Researcher: The target is a response regulatory domain-containing protein from Verrucomicrobiota: MTKPLALVFYENLLPGSQIINRLTDLNYRVLSFHDSYLIEDQAEREKPLVVIADLTSRKTDVCAAIKKLKENPATQHVPVLAFTSQKNVELQTAAREAGATLVASDTVILDQLPQLLEQALHLD

The starting design is a 68-residue minibinder: SEEEREEEIRVIRLKIRYLRRMLKYGGDKEEIRRYVFYVMEEVNVLPEDDEEVKELIKELEEIWKRIQ

Predicted starting complex, target first:
Amino acid sequence: MTKPLALVFYENLLPGSQIINRLTDLNYRVLSFHDSYLIEDQAEREKPLVVIADLTSRKTDVCAAIKKLKENPATQHVPVLAFTSQKNVELQTAAREAGATLVASDTVILDQLPQLLEQALHLD
Amino acid sequence: SEEEREEEIRVIRLKIRYLRRMLKYGGDKEEIRRYVFYVMEEVNVLPEDDEEVKELIKELEEIWKRIQ
């Protein structure tokens, strides 16, 4: 049985490292990185079940990276679970417009990660 | 063990949902066929008399018919 692969982009040690620990406990393989410009190439190469993206980035435009992922025919099927602080409403809205499958707050993603992973793969 | 089987079934369900997303977004049929075979091989090591396993097999067969 091959464990499902999650690609995790994050720049903030918390909750990023906690998410990785939760994925490991859920028997996911995790490939993480800290440069959002790598998301599309890694998704195309590694063929993950899900991309988990920390929207809170001072260095890069994560929403643009999500949009590129969804515009690429080789990766557009990969669900994106994006997260940021509950207070970053504009960033949450931008992520939805960029094509994120689900957008969660930092608290919600930590508390409900198994349910969100299943929802991200749900067609309806 | 029972716990290991339940976890394996759960993971296979996630892979079937991923497969349905590949179909939804019009993915390459050859790639989809390879993924169906991959998931079916994992299902085939599970007990065939398990009702959940039977359901997984039916879902994969349905998908296989759609991509022929």

Where is the site?

Modeller: It spans target loop residues including Met1, Thr2, Pro4, Asn27, Tyr28, Lys47 to Leu49, Gln76 to Pro79, Leu123 and Asp124, plus helical Lys70, Glu118 and Ala120 to His122. All structures and effects on binding here are computed predictions, not measurements.

Researcher: For the first step, does the binder gain or lose affinity with Arg17Met?

Modeller: It is predicted to gain, and becomes the current lead. The starting design has no reliable placement on the target, whereas Met17, in the binder's first helix, now rests against target Glu118, Leu121 and His122. A flexible, nonpolar side chain probably suits the surface around that leucine better than a charged one.

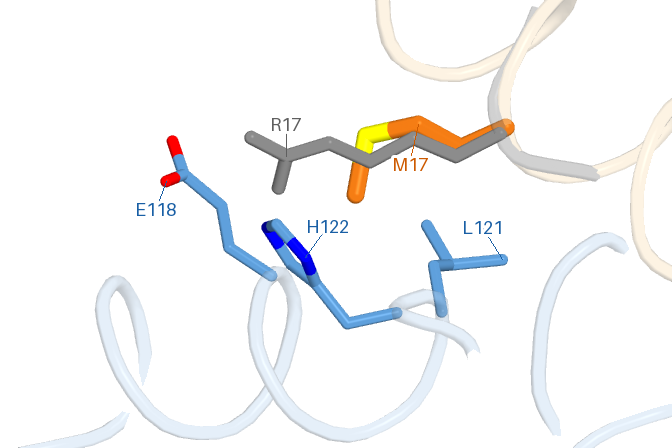
Arg17Met beside target Glu118, Leu121 and His122, with the old side chain gray, the new one orange and target residues blue. Here and below, any dashes link polar atoms that lie close in one sampled model; some don't hold up in repeat predictions, and the text doesn't count them.

Researcher: If we introduce Leu14Tyr/Arg21Lys/Tyr25Trp, should we expect improvement?

Modeller: No, expect a steep decline, with no dependable docking. In the lead's first helix, Leu14 touches target Leu121, Arg21 hydrogen-bonds to the backbone of target His77 and Ala120, and Tyr25 lies against target Gln76 and His77. Larger rings may crowd the site, and lysine lacks arginine's broad array of hydrogen-bond donors, but these effects cannot be separated.

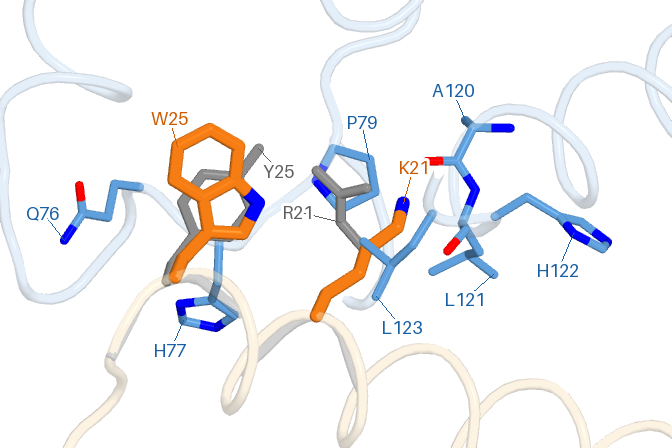
Arg21Lys and Tyr25Trp overlaid on the earlier pose, near target Gln76, His77 and Ala120.

Researcher: I'm worried Glu7Gln/Lys15Asn/Arg21Ser might wreck binding. Should I be?

Modeller: Yes, binding is predicted to worsen greatly, and the placement becomes uncertain. In the lead, Glu7 hydrogen-bonds to target Asn27, and Lys15 to the backbone of target Thr2. Serine is probably too short to replace binder Arg21's backbone bonds, though any of these changes could contribute.

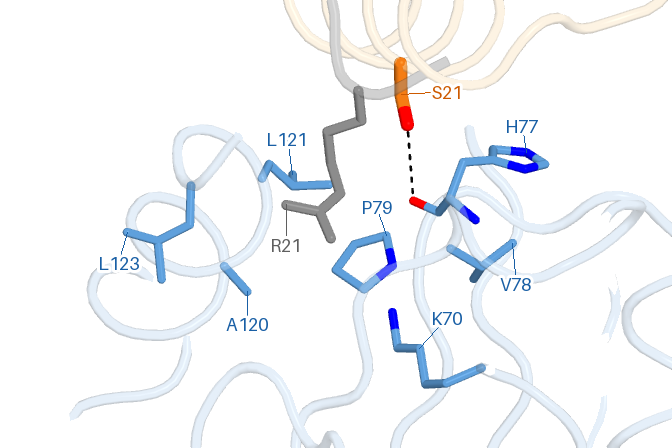
Arg21Ser with target His77, Pro79, Ala120 and Leu121.

Researcher: Explain what Glu8Asn does to binding.

Modeller: It leaves predicted binding about unchanged, so it is not kept. Either side chain sits against target Met1 from the first helix, suggesting that this contact needs no charge. Binder Tyr38 loses a hydrogen bond to target Thr2 at little apparent cost.

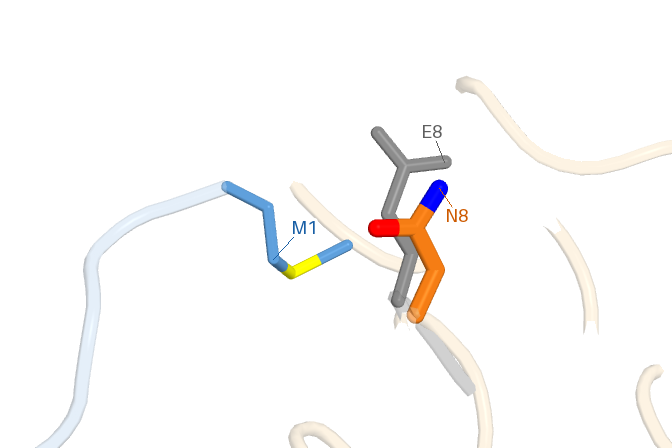
Glu8Asn next to target Met1.

Researcher: Is Glu8Arg/Glu42Val neutral as far as binding goes?

Modeller: No, it is predicted to be very detrimental, leaving no credible binding arrangement. Both glutamates touch target Met1 in the lead, and Glu42, in the binder's second helix, also hydrogen-bonds to the backbone of target Thr2. Valine's side chain cannot do that, although the new arginine may share the blame.

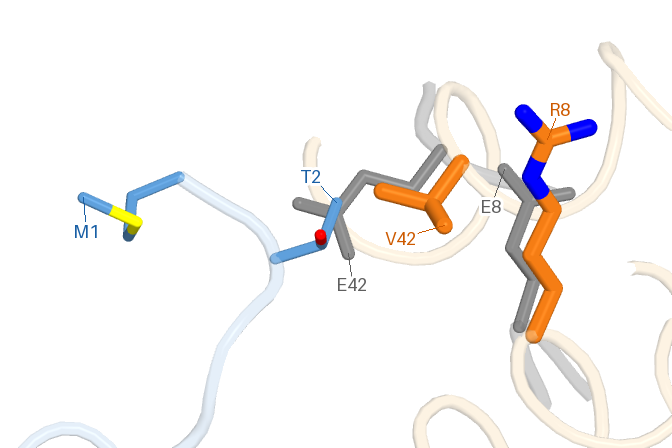
Glu8Arg and Glu42Val around target Met1 and Thr2.

Researcher: Does Glu8Asn/Gly27Ala/Val45Glu lose or gain affinity?

Modeller: It gains a great deal in the prediction and becomes the current lead. Binder Asn8 stays against target Met1. Ala27, in a binder loop, now grazes target His77, and Glu45, in the second helix, brushes target Met1; neither position had a stable contact before. Glu8Asn alone is neutral, which points to the other changes or the combination, but such light contacts do not explain so large a gain.

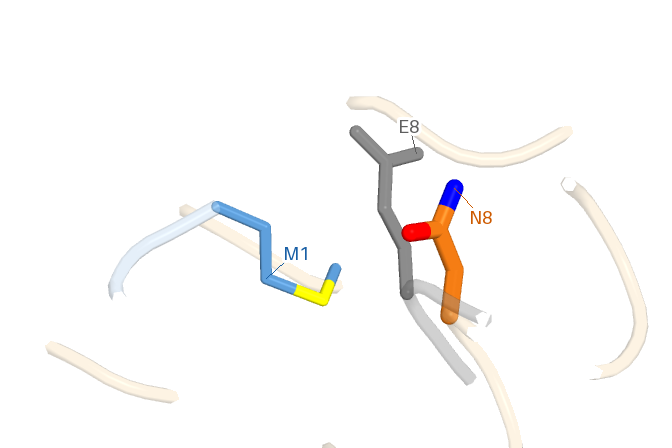
Glu8Asn and target Met1.

Researcher: Should we expect Val11Ile/Tyr35Thr to improve the binder?

Modeller: Yes, improvement is expected, and both changes carry forward. In the first helix, Ile11 keeps valine's contact with target Met1 and also reaches target Pro4. In the second, Thr35 gives up tyrosine's faint contact with target Leu49. Isoleucine's extra carbon may fill a nonpolar gap, though its effect is not isolated.

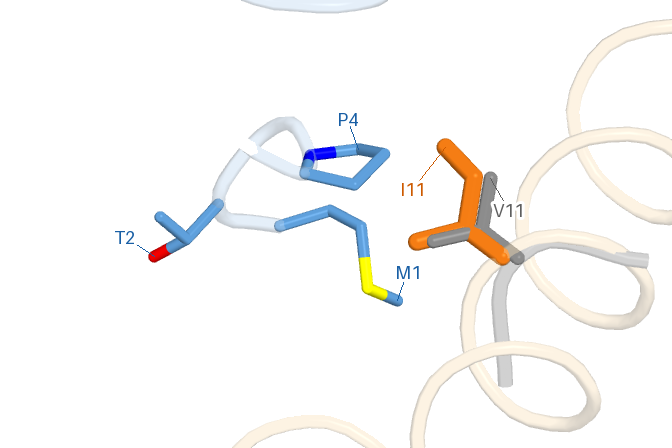
Val11Ile beside target Met1, Thr2 and Pro4.

Researcher: Should I worry about Arg21Tyr/Glu42Tyr?

Modeller: Yes, predicted binding falls sharply, and the binder no longer docks convincingly. The lead's Arg21 bonds to the target backbone while lying against target Pro79, Leu121 and Leu123, and its Glu42 bonds to both backbone and side chain of target Thr2. Rigid rings probably cannot reproduce those geometries.

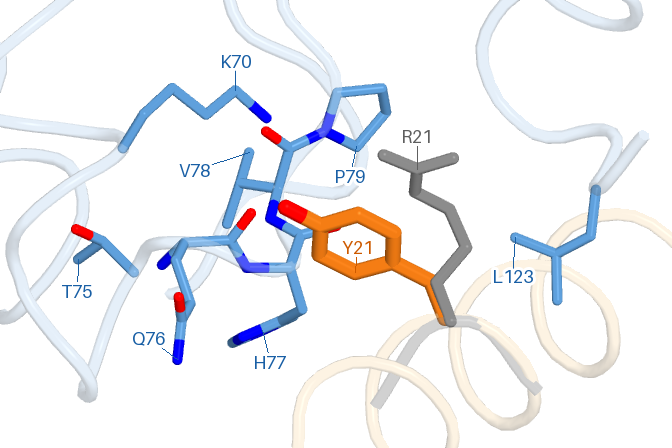
Arg21Tyr superimposed on the earlier pose, near target Lys70, His77, Pro79 and Leu123.

Researcher: What does Arg20Lys/Arg21Ile/Glu31Pro do to binding?

Modeller: It severely impairs modelled binding, with no trustworthy placement. The lead's Arg20 only skims target Leu123, while its Glu31 forms a salt bridge with target Lys47. Isoleucine cannot supply binder Arg21's side-chain hydrogen bonds, and proline removes the bridging charge and may distort the second helix. Either could matter.

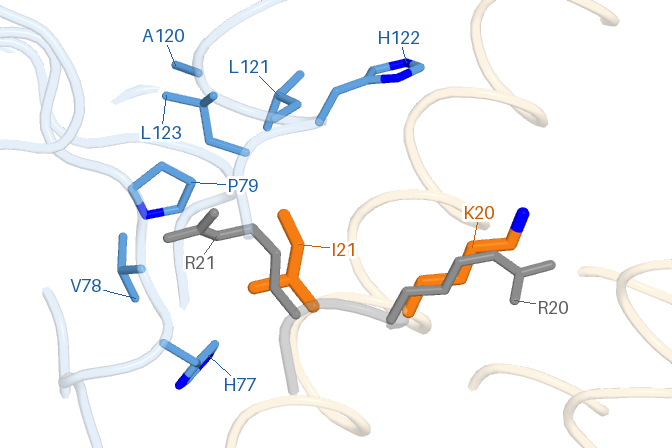
Arg20Lys and Arg21Ile with target His77, Ala120 and Leu123.

Researcher: Is Ile12Tyr/Lys15Met neutral?

Modeller: No, it is predicted to be detrimental. In the first helix, Tyr12 touches target Met1 as isoleucine does, but Met15 loses lysine's hydrogen bond to the backbone of target Thr2. Binder Glu42 also lets go of that threonine, while binder Tyr38 gains a bond to its backbone. The exchange seems to weaken the polar network there.

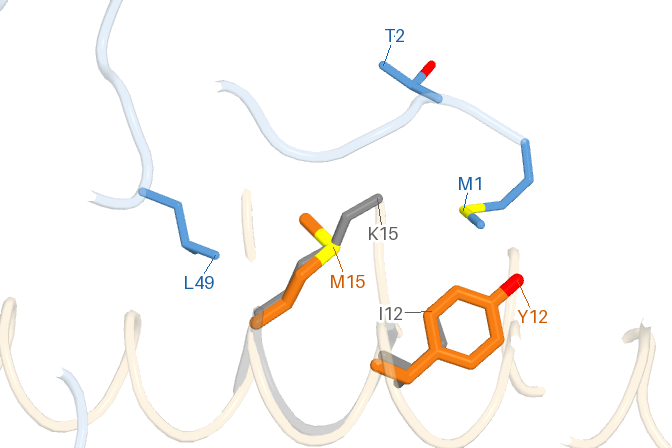
Ile12Tyr and Lys15Met near target Met1, Thr2 and Leu49.

Researcher: Does affinity rise or fall with Tyr18Val?

Modeller: Predicted affinity falls a long way. From the first helix, Tyr18 nestles among target Pro48, Leu49, His77 and Leu121, hydrogen-bonding to that histidine and the proline's backbone. Valine retains only the Leu49 contact, and binder Arg21 and Lys24 stop packing against target Leu123. New contacts elsewhere do not compensate. This single change suggests that tyrosine's reach, its hydroxyl or both are important.

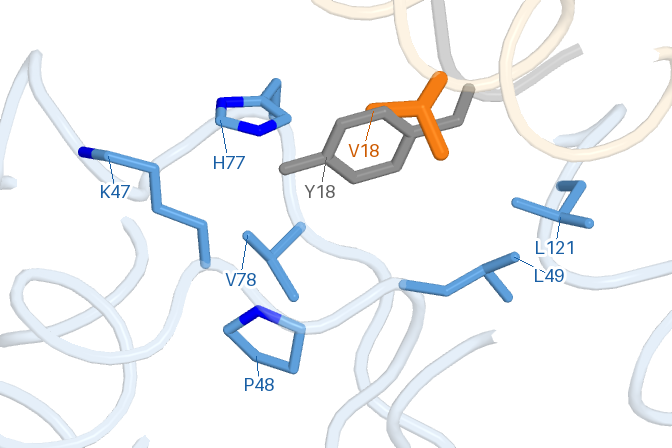
Tyr18Val among target Pro48, Leu49, His77 and Leu121.

Researcher: Would you expect Tyr25Ala/Glu31Pro to help?

Modeller: No, expect a large decline and no settled position on the target. Alanine would remove most of binder Tyr25's packing against target Gln76 and His77, while proline again sacrifices the salt bridge to target Lys47. Proline also lacks the backbone hydrogen-bond donor that helices use, but neither change is tested alone.

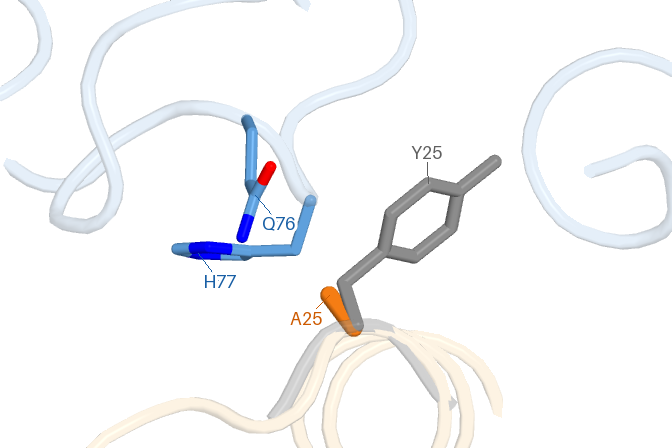
Tyr25Ala beside target Gln76 and His77.

Researcher: Is there reason to fear Glu7Ser?

Modeller: No, it seems to leave predicted binding alone, and the current lead stays. Serine keeps glutamate's hydrogen bond to target Asn27, so a small polar residue apparently suffices early in the first helix. Binder Arg10 loses its bond to the backbone of target Leu26 without evident penalty.

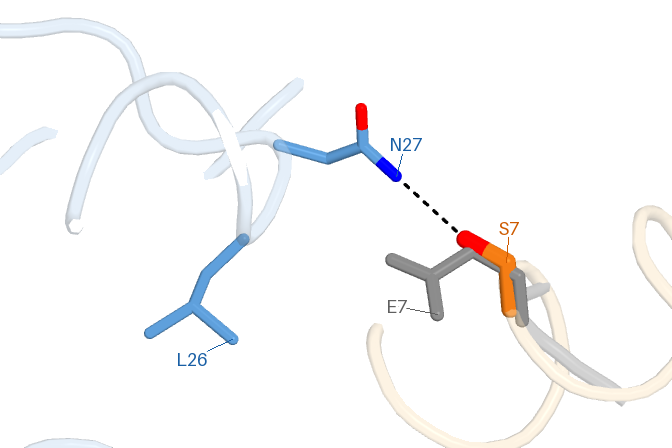
Glu7Ser with target Leu26 and Asn27.

Researcher: Explain the effect of Glu7Thr/Tyr25Lys/Ile57Lys.

Modeller: It enhances predicted binding and becomes the current lead. Binder Thr7 packs against target Asn27 instead of hydrogen-bonding. Binder Lys25 loses the ring's packing on target Gln76, but keeps its backbone bond to it, still touches target His77, and adds a hydrogen bond to the backbone of target Asp124. Position 57, in the third helix, has no lasting target contact either way.

Nearby, binder Leu14 shifts from target Leu121 to Tyr28, and binder Arg21 trades packing on target Leu123 for a bond to its backbone. Lysine may suit the target's acidic chain end, but the credit belongs to the set.

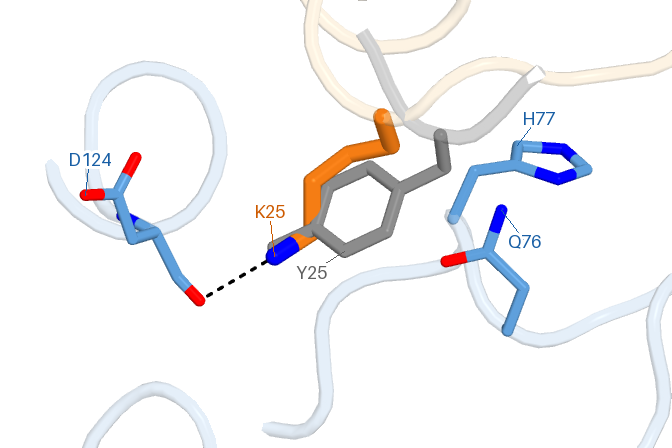
Tyr25Lys near target Gln76, His77 and Asp124.

Researcher: Does Met17Thr/Arg21Gln/Glu42Met count as neutral?

Modeller: No, it is computed to be highly detrimental, with no well-defined complex. Threonine probably covers less of target Glu118, Leu121 and His122. Glutamine may not span the backbone of target His77, Ala120 and Leu123, and methionine cannot match glutamate's bonds to target Thr2. Their separate costs are unknown.

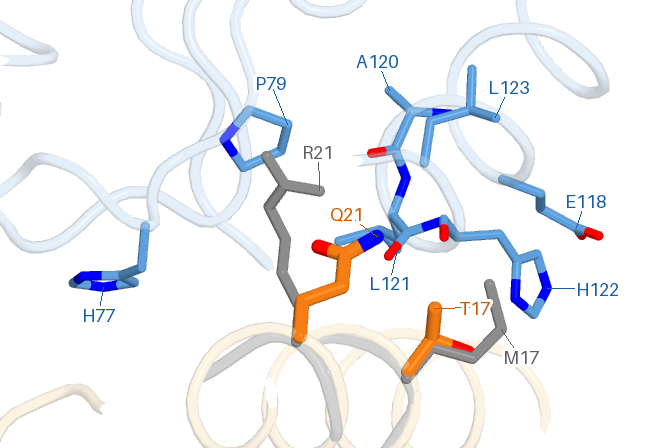
Met17Thr and Arg21Gln placed on the earlier pose, near target His77, Glu118, Leu121 and His122.

Researcher: Is affinity gained or lost with Thr7Pro/Arg10Met/Glu42Lys?

Modeller: A large loss is predicted, and the docking becomes unreliable. The lead's Thr7 touches target Asn27, while its Arg10 has no persistent target partner. Lysine at binder position 42 puts a donor where glutamate accepts hydrogen bonds from target Thr2. That is a plausible cause, though proline could also disturb the first helix.

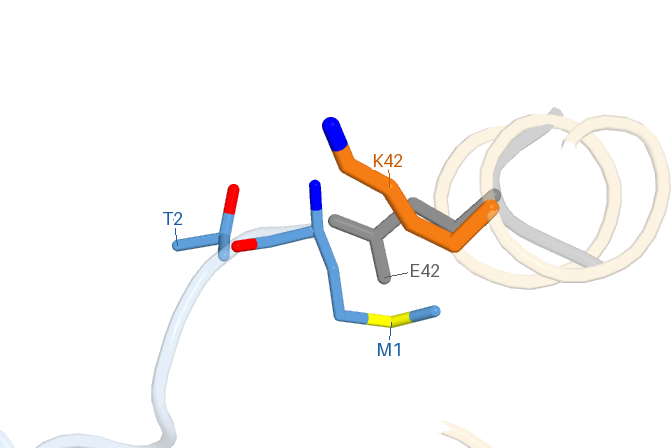
Glu42Lys overlaid on the earlier pose, beside target Met1 and Thr2.

Researcher: Which design is best overall?

Modeller: The one carrying Glu7Thr/Glu8Asn/Val11Ile/Arg17Met/Tyr25Lys/Gly27Ala/Tyr35Thr/Val45Glu/Ile57Lys. It is predicted to bind far better than the start, with a confidently modelled interface. Its sequence is: SEEERETNIRIIRLKIMYLRRMLKKGADKEEIRRTVFYVMEEVNELPEDDEEVKELKKELEEIWKRIQ

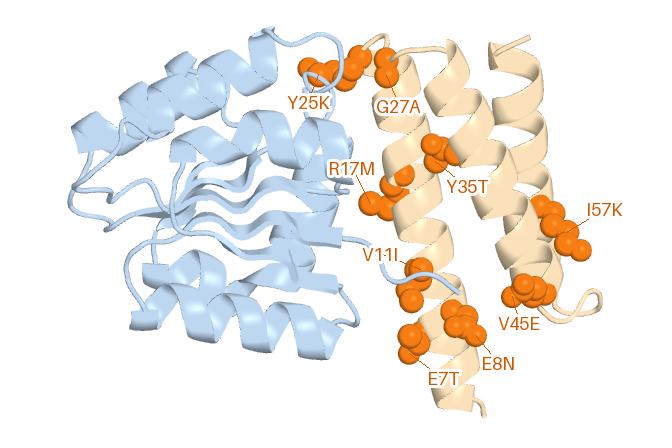
The final complex, with the target pale blue, the binder pale orange and side chains that differ from the start as orange spheres.

Researcher: What does this target want from a binder?

Modeller: The predictions favor an interface carried mainly by the binder's first helix. At its center are nonpolar Met17 against target Leu121, aromatic Tyr18 bridging target Pro48 and His77, and Arg21 donating hydrogen bonds to the target backbone.

At one end, they favor hydrophobic binder Ile11 and Ile12 around target Met1, with binder Lys15 and Glu42 bonding to target Thr2. At the other, the favored design sets Lys24 and Lys25 by target Asp124, and small Ala27 against target His77. Binder positions 7 and 8 tolerate smaller, uncharged polar residues.

The predictions argue most directly against returning arginine to binder position 17 or shrinking Tyr18 to valine. They also disfavor replacing binder Lys15, Arg21 or Glu42, or putting proline in the helices, though that evidence comes entirely from combined changes.